User: The target is the bacterial nodulation repressor NolR: MYEITPEQNEFAEAAANFLSAMANPKRLLILSSLMETEMPVGALAMRVGLSQSALSQHLSKLRAQNLVSTRRDAQTIYYSTSSEAVAKVLHTITDIFGEGLPHGRQKTAAETAGLRAAKA

The starting antibody Fv is: VH: EVQLVESGGGLVQPGGSLRLSCAASGFTFSNYNAHWVRQAPGKGLEWVAGITPGDGDTYYADSVKGRFTISADTSKNTAYLQMNSLRAEDTAVYYCARTLPLMPVSLDYWGQGTLVTVSS VL: DIQMTQSPSSLSASVGDRVTITCRASQFINKFRLAWYQQKPGKAPKLLIYGASLLQSGVPSRFSGSGSGTDFTLTISSLQPEDFATYYCQQTDNGIFTFGQGTKVEIK

The predicted pose of the binder on its target:
């Protein structure tokens, strides 16, 4: 008989904390933006469509899981990410949702006739 | 399965026009950025143009600005490259490729290409 | 415009050799904007490495990438017959893509 080990439980907890930090539409867009370049808070807020106070709350959750870092240049604070785990998850998630999952926009009759029905 | 199939290549005289098509299947086309990359015979890869999902922003290499137009028809899951004022140096295999919506930094899938020859 | 310079332009190697190809950006780039591609004659390019070091699904583990800033490296730990091809690095900046000139790996 096989039972879940303490090591498996610890791994599952760490993975759940990581995924929970990412499980938000705005935090996904923040991380995606920071994959392209580091950004000051004001620019990042405009890019993802948030007030600076709302962005600060999201950034705090990402910092708590070490998914973003900061650096200071004079009075400007820049956010960045160096997490390879985030890059892998963003890459993988797009593969999963890009292969015909029924969400997002309404399809036209022409698009329905042309779509493949295969799932990943 | 994911497919990108280019068509519309052929022989054309300098100063002429040609329209390339890239038919997409096996994924939700409007969620991905589409790109054209060309390769002159015996030469390296040169990015030509890109378009964000749907009828979003367009981007062009300096070598083709003002002569080429990228577009997309989401009802047909197809991207297009309208090529005007063609020159001998536009002779190349033209590839269609895509990037992922949350990781738009690499071309994860490529078509097989279509040959354009610009010659007297 | 960011320029990408590959070194060497070509190399000859034997099966089993360790092969190293370098790519230098003309200015600092975030490593997640760096990718490597393999192209065999008459075929479309194929993505090998994304984010400078992350292996694309289905790519053998003998391929690896490293680097940051301006200097990036693709390594093939033990060259196989199917690895004789041309390799390209690529960066992107705000939707605009730039490739290196390519490195041809030939059989010795």
């Amino acid at each position: 008989m096989y039972e879940i080990t303490p090591e498996q439980n610890e791994f599952a907890e760490a993975a759940a904390n990581f995924l929970s930090a990412m499980a938000n539409p705005k935090r996904l867009l923040i991380l995606s933006s920071l994959m392209e370049t580091e950004m000051p808070v004001g620019a990042l807020a405009m890019r993802v469509g948030l007030s600076q106070s709302a962005l600060s709350q999201h950034l705090s959750k990402l910092r708590a899981q070490n998914l973003v870092s900061t650096r200071r240049d004079a009075q400007t604070i820049y956010y960045s990410t160096s997490s390879e785990a985030v890059a892998k998850v963003l890459h993988t998630i797009t593969d999963i949702f890009g292969e015909g999952l029924p969400h997002g926009r309404q399809k036209t009759a022409a698009e329905t006739a042309g779509l493949r029905a295969a799932k990943a | 399965e994911v497919q990108l199939v280019e068509s519309g290549g052929g022989l054309v005289q300098p100063g002429g026009s040609l329209r390339l098509s890239c038919a997409a299947s096996g994924f939700t086309f409007s969620n991905y950025n589409a790109h054209w990359v060309r390769q002159a015979p015996g030469k390296g890869l040169e990015w030509v143009a890109g378009i964000t999902p749907g009828d979003g922003d367009t981007y062009y290499a300096d070598s083709v600005k003002g002569r080429f137009t990228i577009s997309a028809d989401t009802s047909k899951n197809t991207a297009y490259l309208q090529m005007n004022s063609l020159r001998a140096e536009d002779t190349a295999v033209y590839y269609c490729a895509r990037t992922l919506p949350l990781m738009p930094v690499s071309l994860d899938y490529w078509g097989q290409g279509t040959l354009v020859t610009v010659s007297s | 415009d960011i320029q990408m310079t590959q070194s060497p332009s070509s190399l000859s190697a034997s099966v089993g050799d360790r092969v190293t190809i370098t790519c230098r950006a003309s200015q600092f780039i975030n490593k997640f904007r760096l990718a490597w591609y393999q192209q065999k004659p008459g075929k479309a390019p194929k993505l090998l490495i994304y984010g400078a070091s992350l292996l694309q699904s289905g790519v053998p583990s003998r391929f690896s990438g490293s680097g940051s800033g301006t200097d990036f490296t693709l390594t093939i730990s033990s060259l196989q017959p199917e690895d004789f091809a041309t390799y390209y690095c690529q960066q992107t900046d705000n939707g605009i893509f730039t490739f290196g000139q390519g490195t041809k790996v030939e059989i010795k």

Where do they meet?

Advisor: Mainly around NolR's S32 to E36 and S82 to G98, two largely helical stretches. All structures and outcomes here are computed, not measured. Numbering is sequential along each chain; binder residues are marked heavy or light, and the rest are NolR's.

User: What do heavy P101I and light F32L do? The proline rests on T94, the phenylalanine on M35, S82 and A87.

Advisor: Predicted binding is much stronger, making this variant the current lead. The pose shifts: the isoleucine's backbone hydrogen-bonds to S32, the leucine covers M35 and S82 to E84, and heavy V105 reaches M35. The loops may settle in better, though neither change can be credited alone.

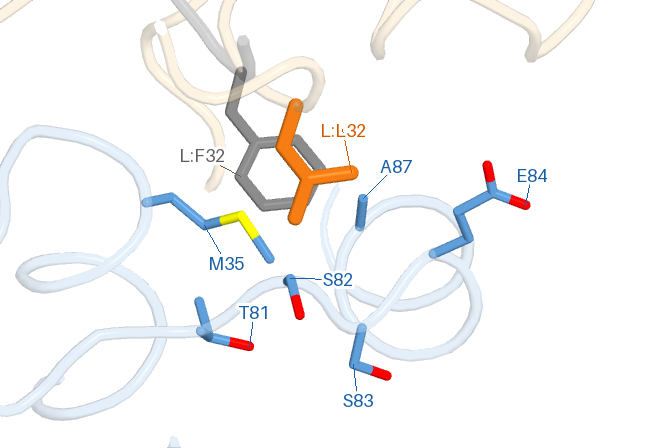
Light F32L near M35 and S82 to E84, with the old side chain gray, the new orange and target residues blue. These views use one predicted model apiece and draw its polar contacts as dashes; some don't hold up in repeat predictions, and the text doesn't count them.

User: And heavy T28S with heavy P104R? The threonine hydrogen-bonds to the G98 and E99 backbone; the proline grazes S32 and E36.

Advisor: The modelled interaction is about the same, so the current lead stays. Serine keeps only the backbone-to-backbone bond with G98. Arginine forms a salt bridge with E36, perhaps offset by nearby R47 and lost backbone bonds elsewhere.

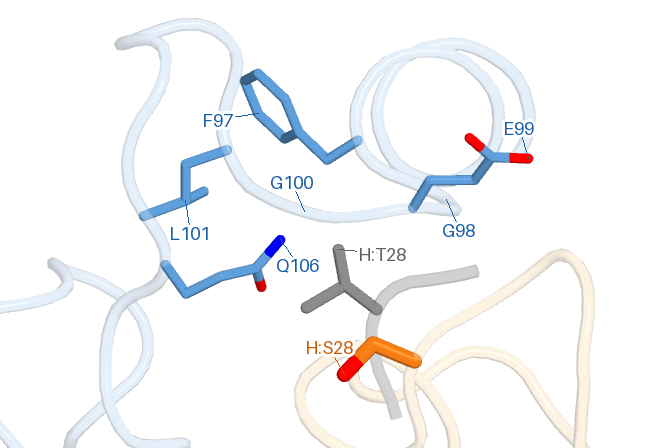
Heavy T28S beside G98 and E99.

User: What about heavy L100F and light L54V? The first leucine touches H91 and T94, the second E84 and K88.

Advisor: Predicted binding is much weaker. Valine keeps both contacts, while phenylalanine trades H91 for I93. The ring may be too bulky against this helix.

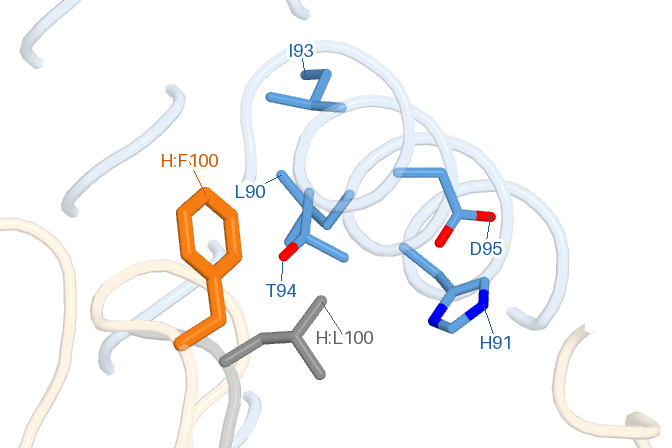
Heavy L100F near H91, I93 and T94.

User: Suppose that leucine on H91 and T94 changes instead by heavy L100P, alongside light N94A, where asparagine pairs backbones with E36?

Advisor: The modelled interaction gets stronger, and this becomes the current lead. Proline sits on T94; alanine keeps the E36 bond and adds contact with T37. Compact side chains may fit better here, and proline may steady the loop.

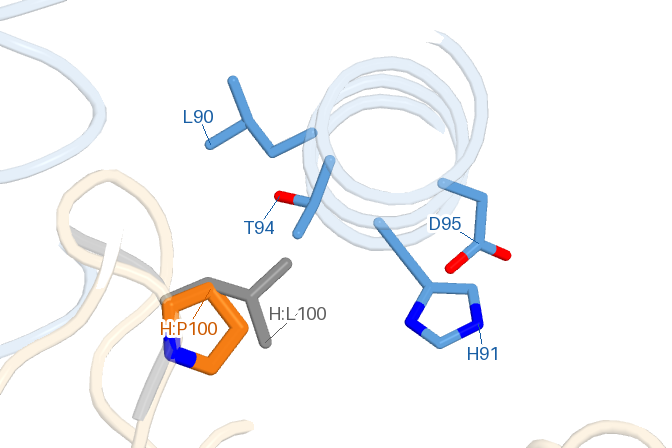
Heavy L100P beside H91 and T94.

User: How about heavy I101L and light D93A? The isoleucine's backbone bonds to S32, and the aspartate hydrogen-bonds to T37.

Advisor: This pair weakens predicted binding. Both bonds disappear, as does one from light R33 to L34. Alanine cannot replace aspartate's hydrogen bond, which probably contributes.

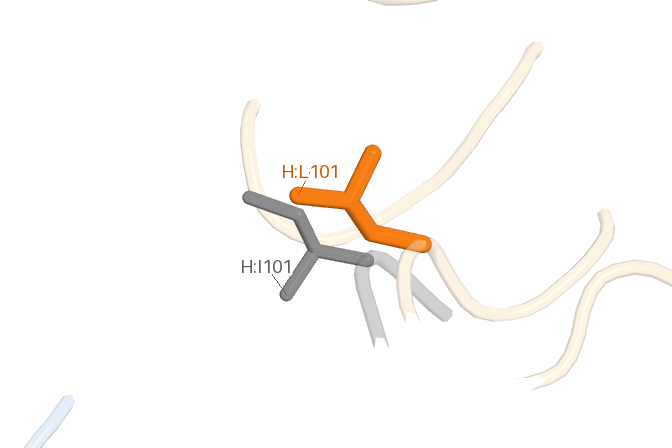
Heavy I101L, with no target residue close enough to draw.

User: And heavy L102Y with light R33Y? The leucine contacts S32; the arginine hydrogen-bonds to the backbone of L34, M35 and E36.

Advisor: Predicted binding is far weaker. No reliable pose emerges, so the new contacts are unknown. Tyrosine presumably cannot reproduce arginine's several bonds, though either ring might crowd the site.

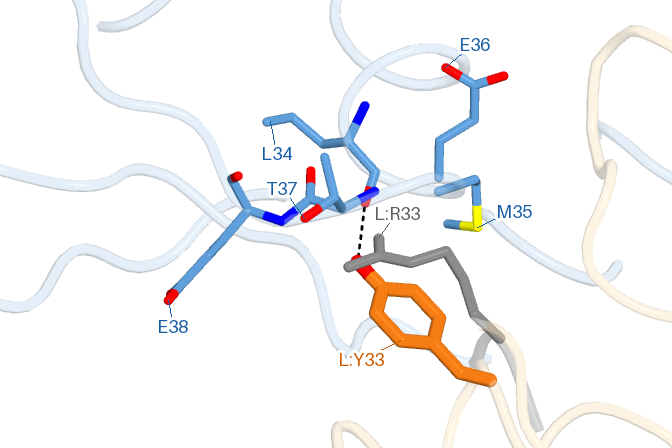
Light R33Y near L34, M35 and E36.

User: What follows from light Y50N and light L54D? The tyrosine lies against H91, the leucine against K88.

Advisor: The modelled interaction gets weaker. The binder shifts, and both new residues only skim those partners. Aspartate makes no salt bridge with K88, suggesting that packing matters more here than opposite charge.

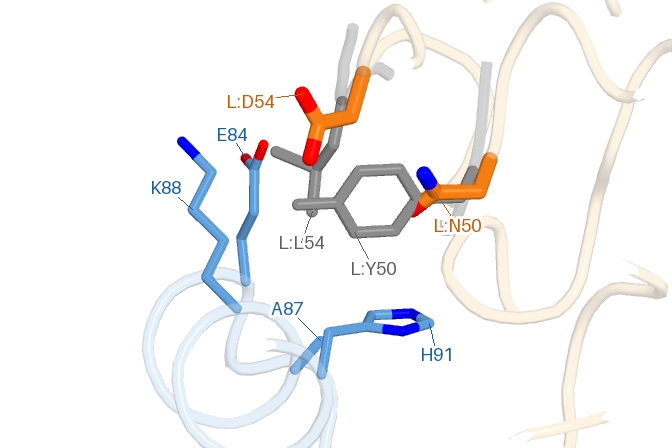
Light Y50N and L54D near K88 and H91.

User: What of heavy N31T and light L32D? The asparagine brushes NolR's F97 and L101; the leucine covers M35 and S82 to E84.

Advisor: Much weaker binding is predicted, with no dependable pose. A plausible cause is placing a negative charge against nonpolar M35 and acidic E84.

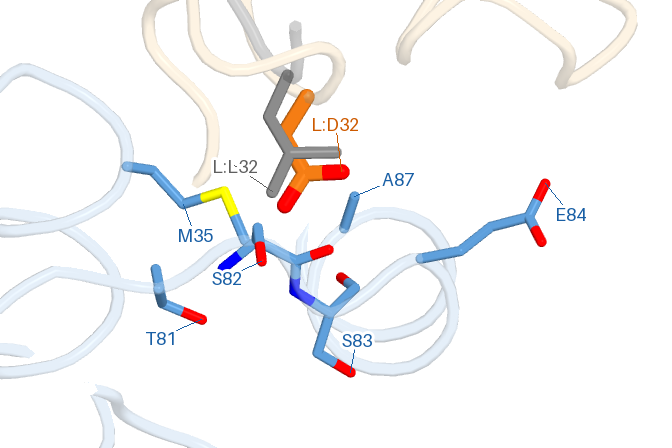
Light L32D beside M35 and E84.

User: And heavy P104Y with light G95P? The proline rests on E36, and the glycine's backbone bonds to it.

Advisor: The modelled interaction gets far weaker, and the binder cannot be placed reliably. The new proline lacks a backbone NH and restricts the loop, which might break that bond; tyrosine may also be too large.

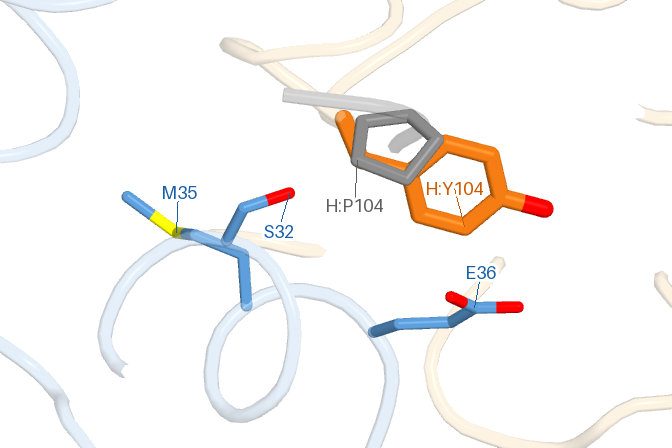
Heavy P104Y near S32, M35 and E36, with the variant laid onto the earlier design's pose.

User: How do heavy T58E and heavy M103V fare? The threonine grazes K119; the methionine touches M35, A87, L90 and H91.

Advisor: Predicted binding hardly moves, so neither is kept. Glutamate finds no steady partner. Valine retains L90 and H91, which may be the contacts that matter most there.

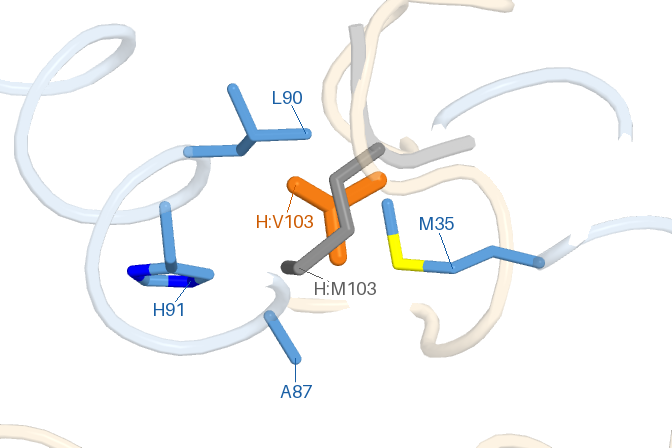
Heavy M103V among M35, A87, L90 and H91.

User: What about light Y50Q and light G95R, replacing the tyrosine on H91 and the glycine bonded to E36?

Advisor: Predicted binding is weaker. Glutamine scarcely reaches H91, while arginine swaps the backbone bond for an E36 salt bridge. Repulsion from R47 and lost packing may outweigh that bridge.

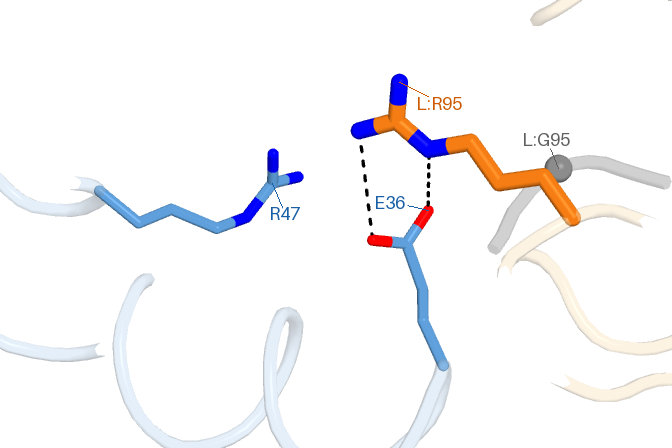
Light G95R near E36 and R47.

User: And heavy D57T with light R33H? The aspartate touches K119; the arginine bonds along the backbone from L34 to E36.

Advisor: Together they weaken the modelled interaction. The pose moves, threonine loses K119, and histidine bonds only to M35. It probably lacks the reach and donors to span this backbone.

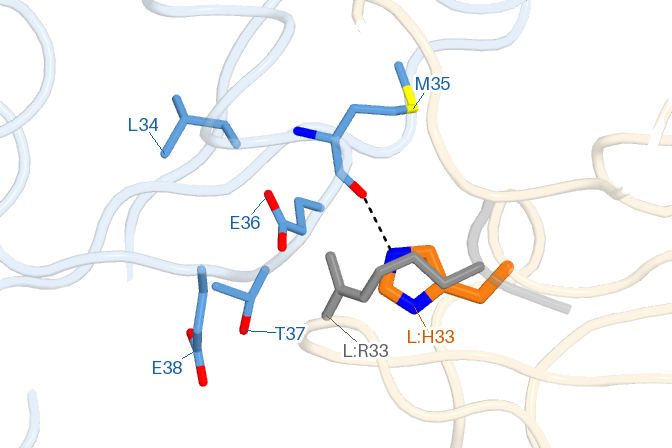
Light R33H beside L34, M35 and E36.

User: What happens with heavy D55S and heavy L102F? The aspartate forms a salt bridge with R116; the leucine touches S32 and bonds to it through its backbone.

Advisor: Predicted binding is essentially unchanged, and the current lead stands. Phenylalanine still touches S32, but the bridge and backbone bond vanish, suggesting neither is essential.

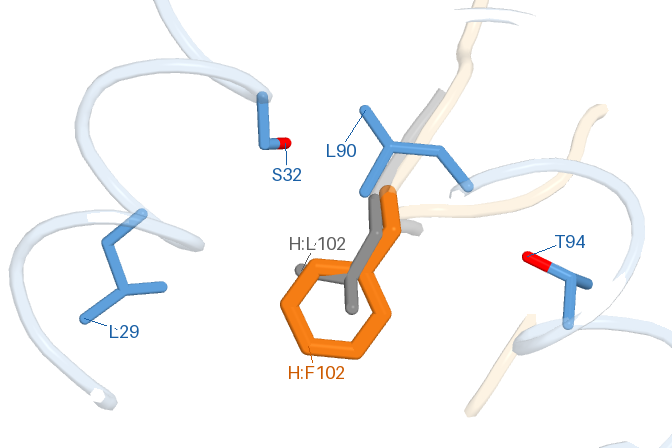
Heavy L102F near S32 and L90.

User: How about heavy S30K and heavy P104V? The serine skims Q106, and the proline lies on E36.

Advisor: The modelled interaction gets weaker. Neither new residue holds a steady contact, and hydrogen bonds to S32 and L34 are lost elsewhere. Proline may help shape the loop against E36.

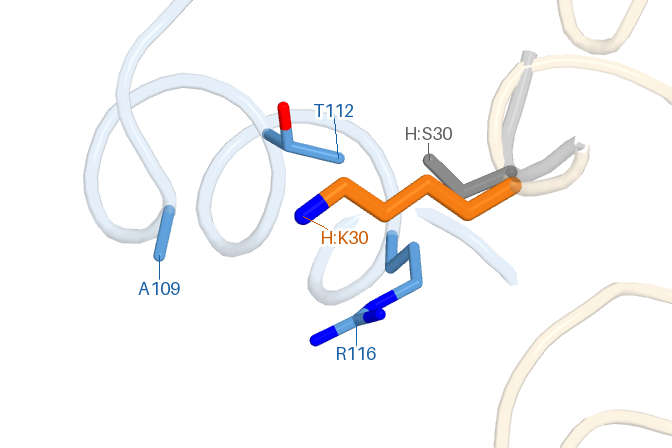
Heavy S30K near A109, T112 and R116, with the old binder laid onto the new pose.

User: And light Y50L with light S57G? The tyrosine contacts H91; the serine brushes H91 and D95.

Advisor: Predicted binding stays about level, so neither carries forward. Glycine has no steady contact, but leucine stays against H91. Since asparagine and glutamine barely reach it, nonpolar bulk seems useful here.

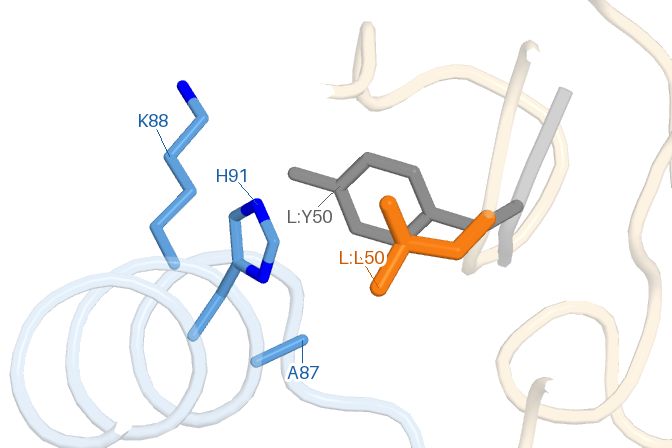
Light Y50L near A87, K88 and H91.

User: What do heavy P53T and heavy Y59S do? The proline has no steady contact, and the tyrosine only grazes E36.

Advisor: Predicted binding is stronger, and this variant becomes the current lead. Neither new residue contacts NolR steadily, and heavy I101 and heavy L102 lose their backbone bonds to S32. The contacts do not explain the gain.

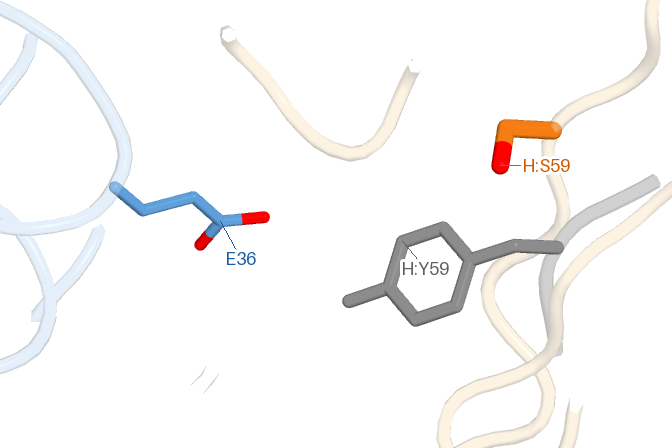
Heavy Y59S near E36.

User: Which design is best overall?

Advisor: That one, with much stronger predicted binding than the start. It carries heavy P53T, Y59S, L100P and P101I, plus light F32L and N94A: VH: EVQLVESGGGLVQPGGSLRLSCAASGFTFSNYNAHWVRQAPGKGLEWVAGITTGDGDTSYADSVKGRFTISADTSKNTAYLQMNSLRAEDTAVYYCARTPILMPVSLDYWGQGTLVTVSS VL: DIQMTQSPSSLSASVGDRVTITCRASQFINKLRLAWYQQKPGKAPKLLIYGASLLQSGVPSRFSGSGSGTDFTLTISSLQPEDFATYYCQQTDAGIFTFGQGTKVEIK

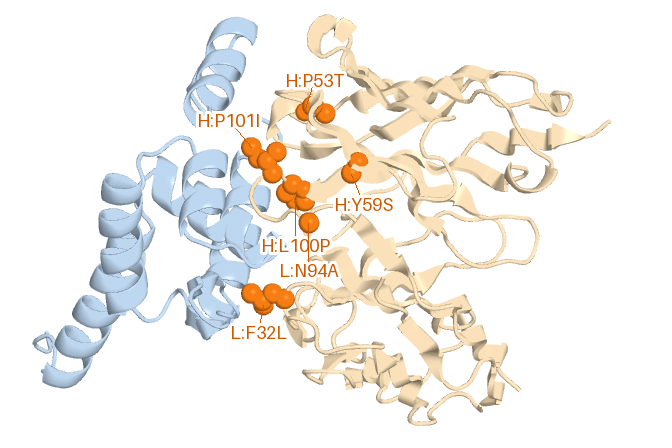
The whole final complex, with NolR pale blue, the binder pale orange and side chains that differ from the start as orange spheres.

User: What does NolR want from a binder?

Advisor: The changes come in pairs, so individual preferences are inferences. The predictions favor nonpolar packing around M35 and along A87 to T94: leucine at light 32 and light 54, tyrosine or leucine at light 50, methionine or valine at heavy 103, and compact proline at heavy 100.

Around M35 to T37, they favor hydrogen bonds from arginine at light 33, aspartate at light 93, and the backbones of small light A94 and light G95, with heavy P104 resting on E36.

They disfavor acidic residues at light 32 and light 54, amides at light 50, proline at light 95, and aromatic rings at heavy 100, heavy 104 or light 33. New arginines reaching E36 bring no predicted gain, possibly because R47 lies so close.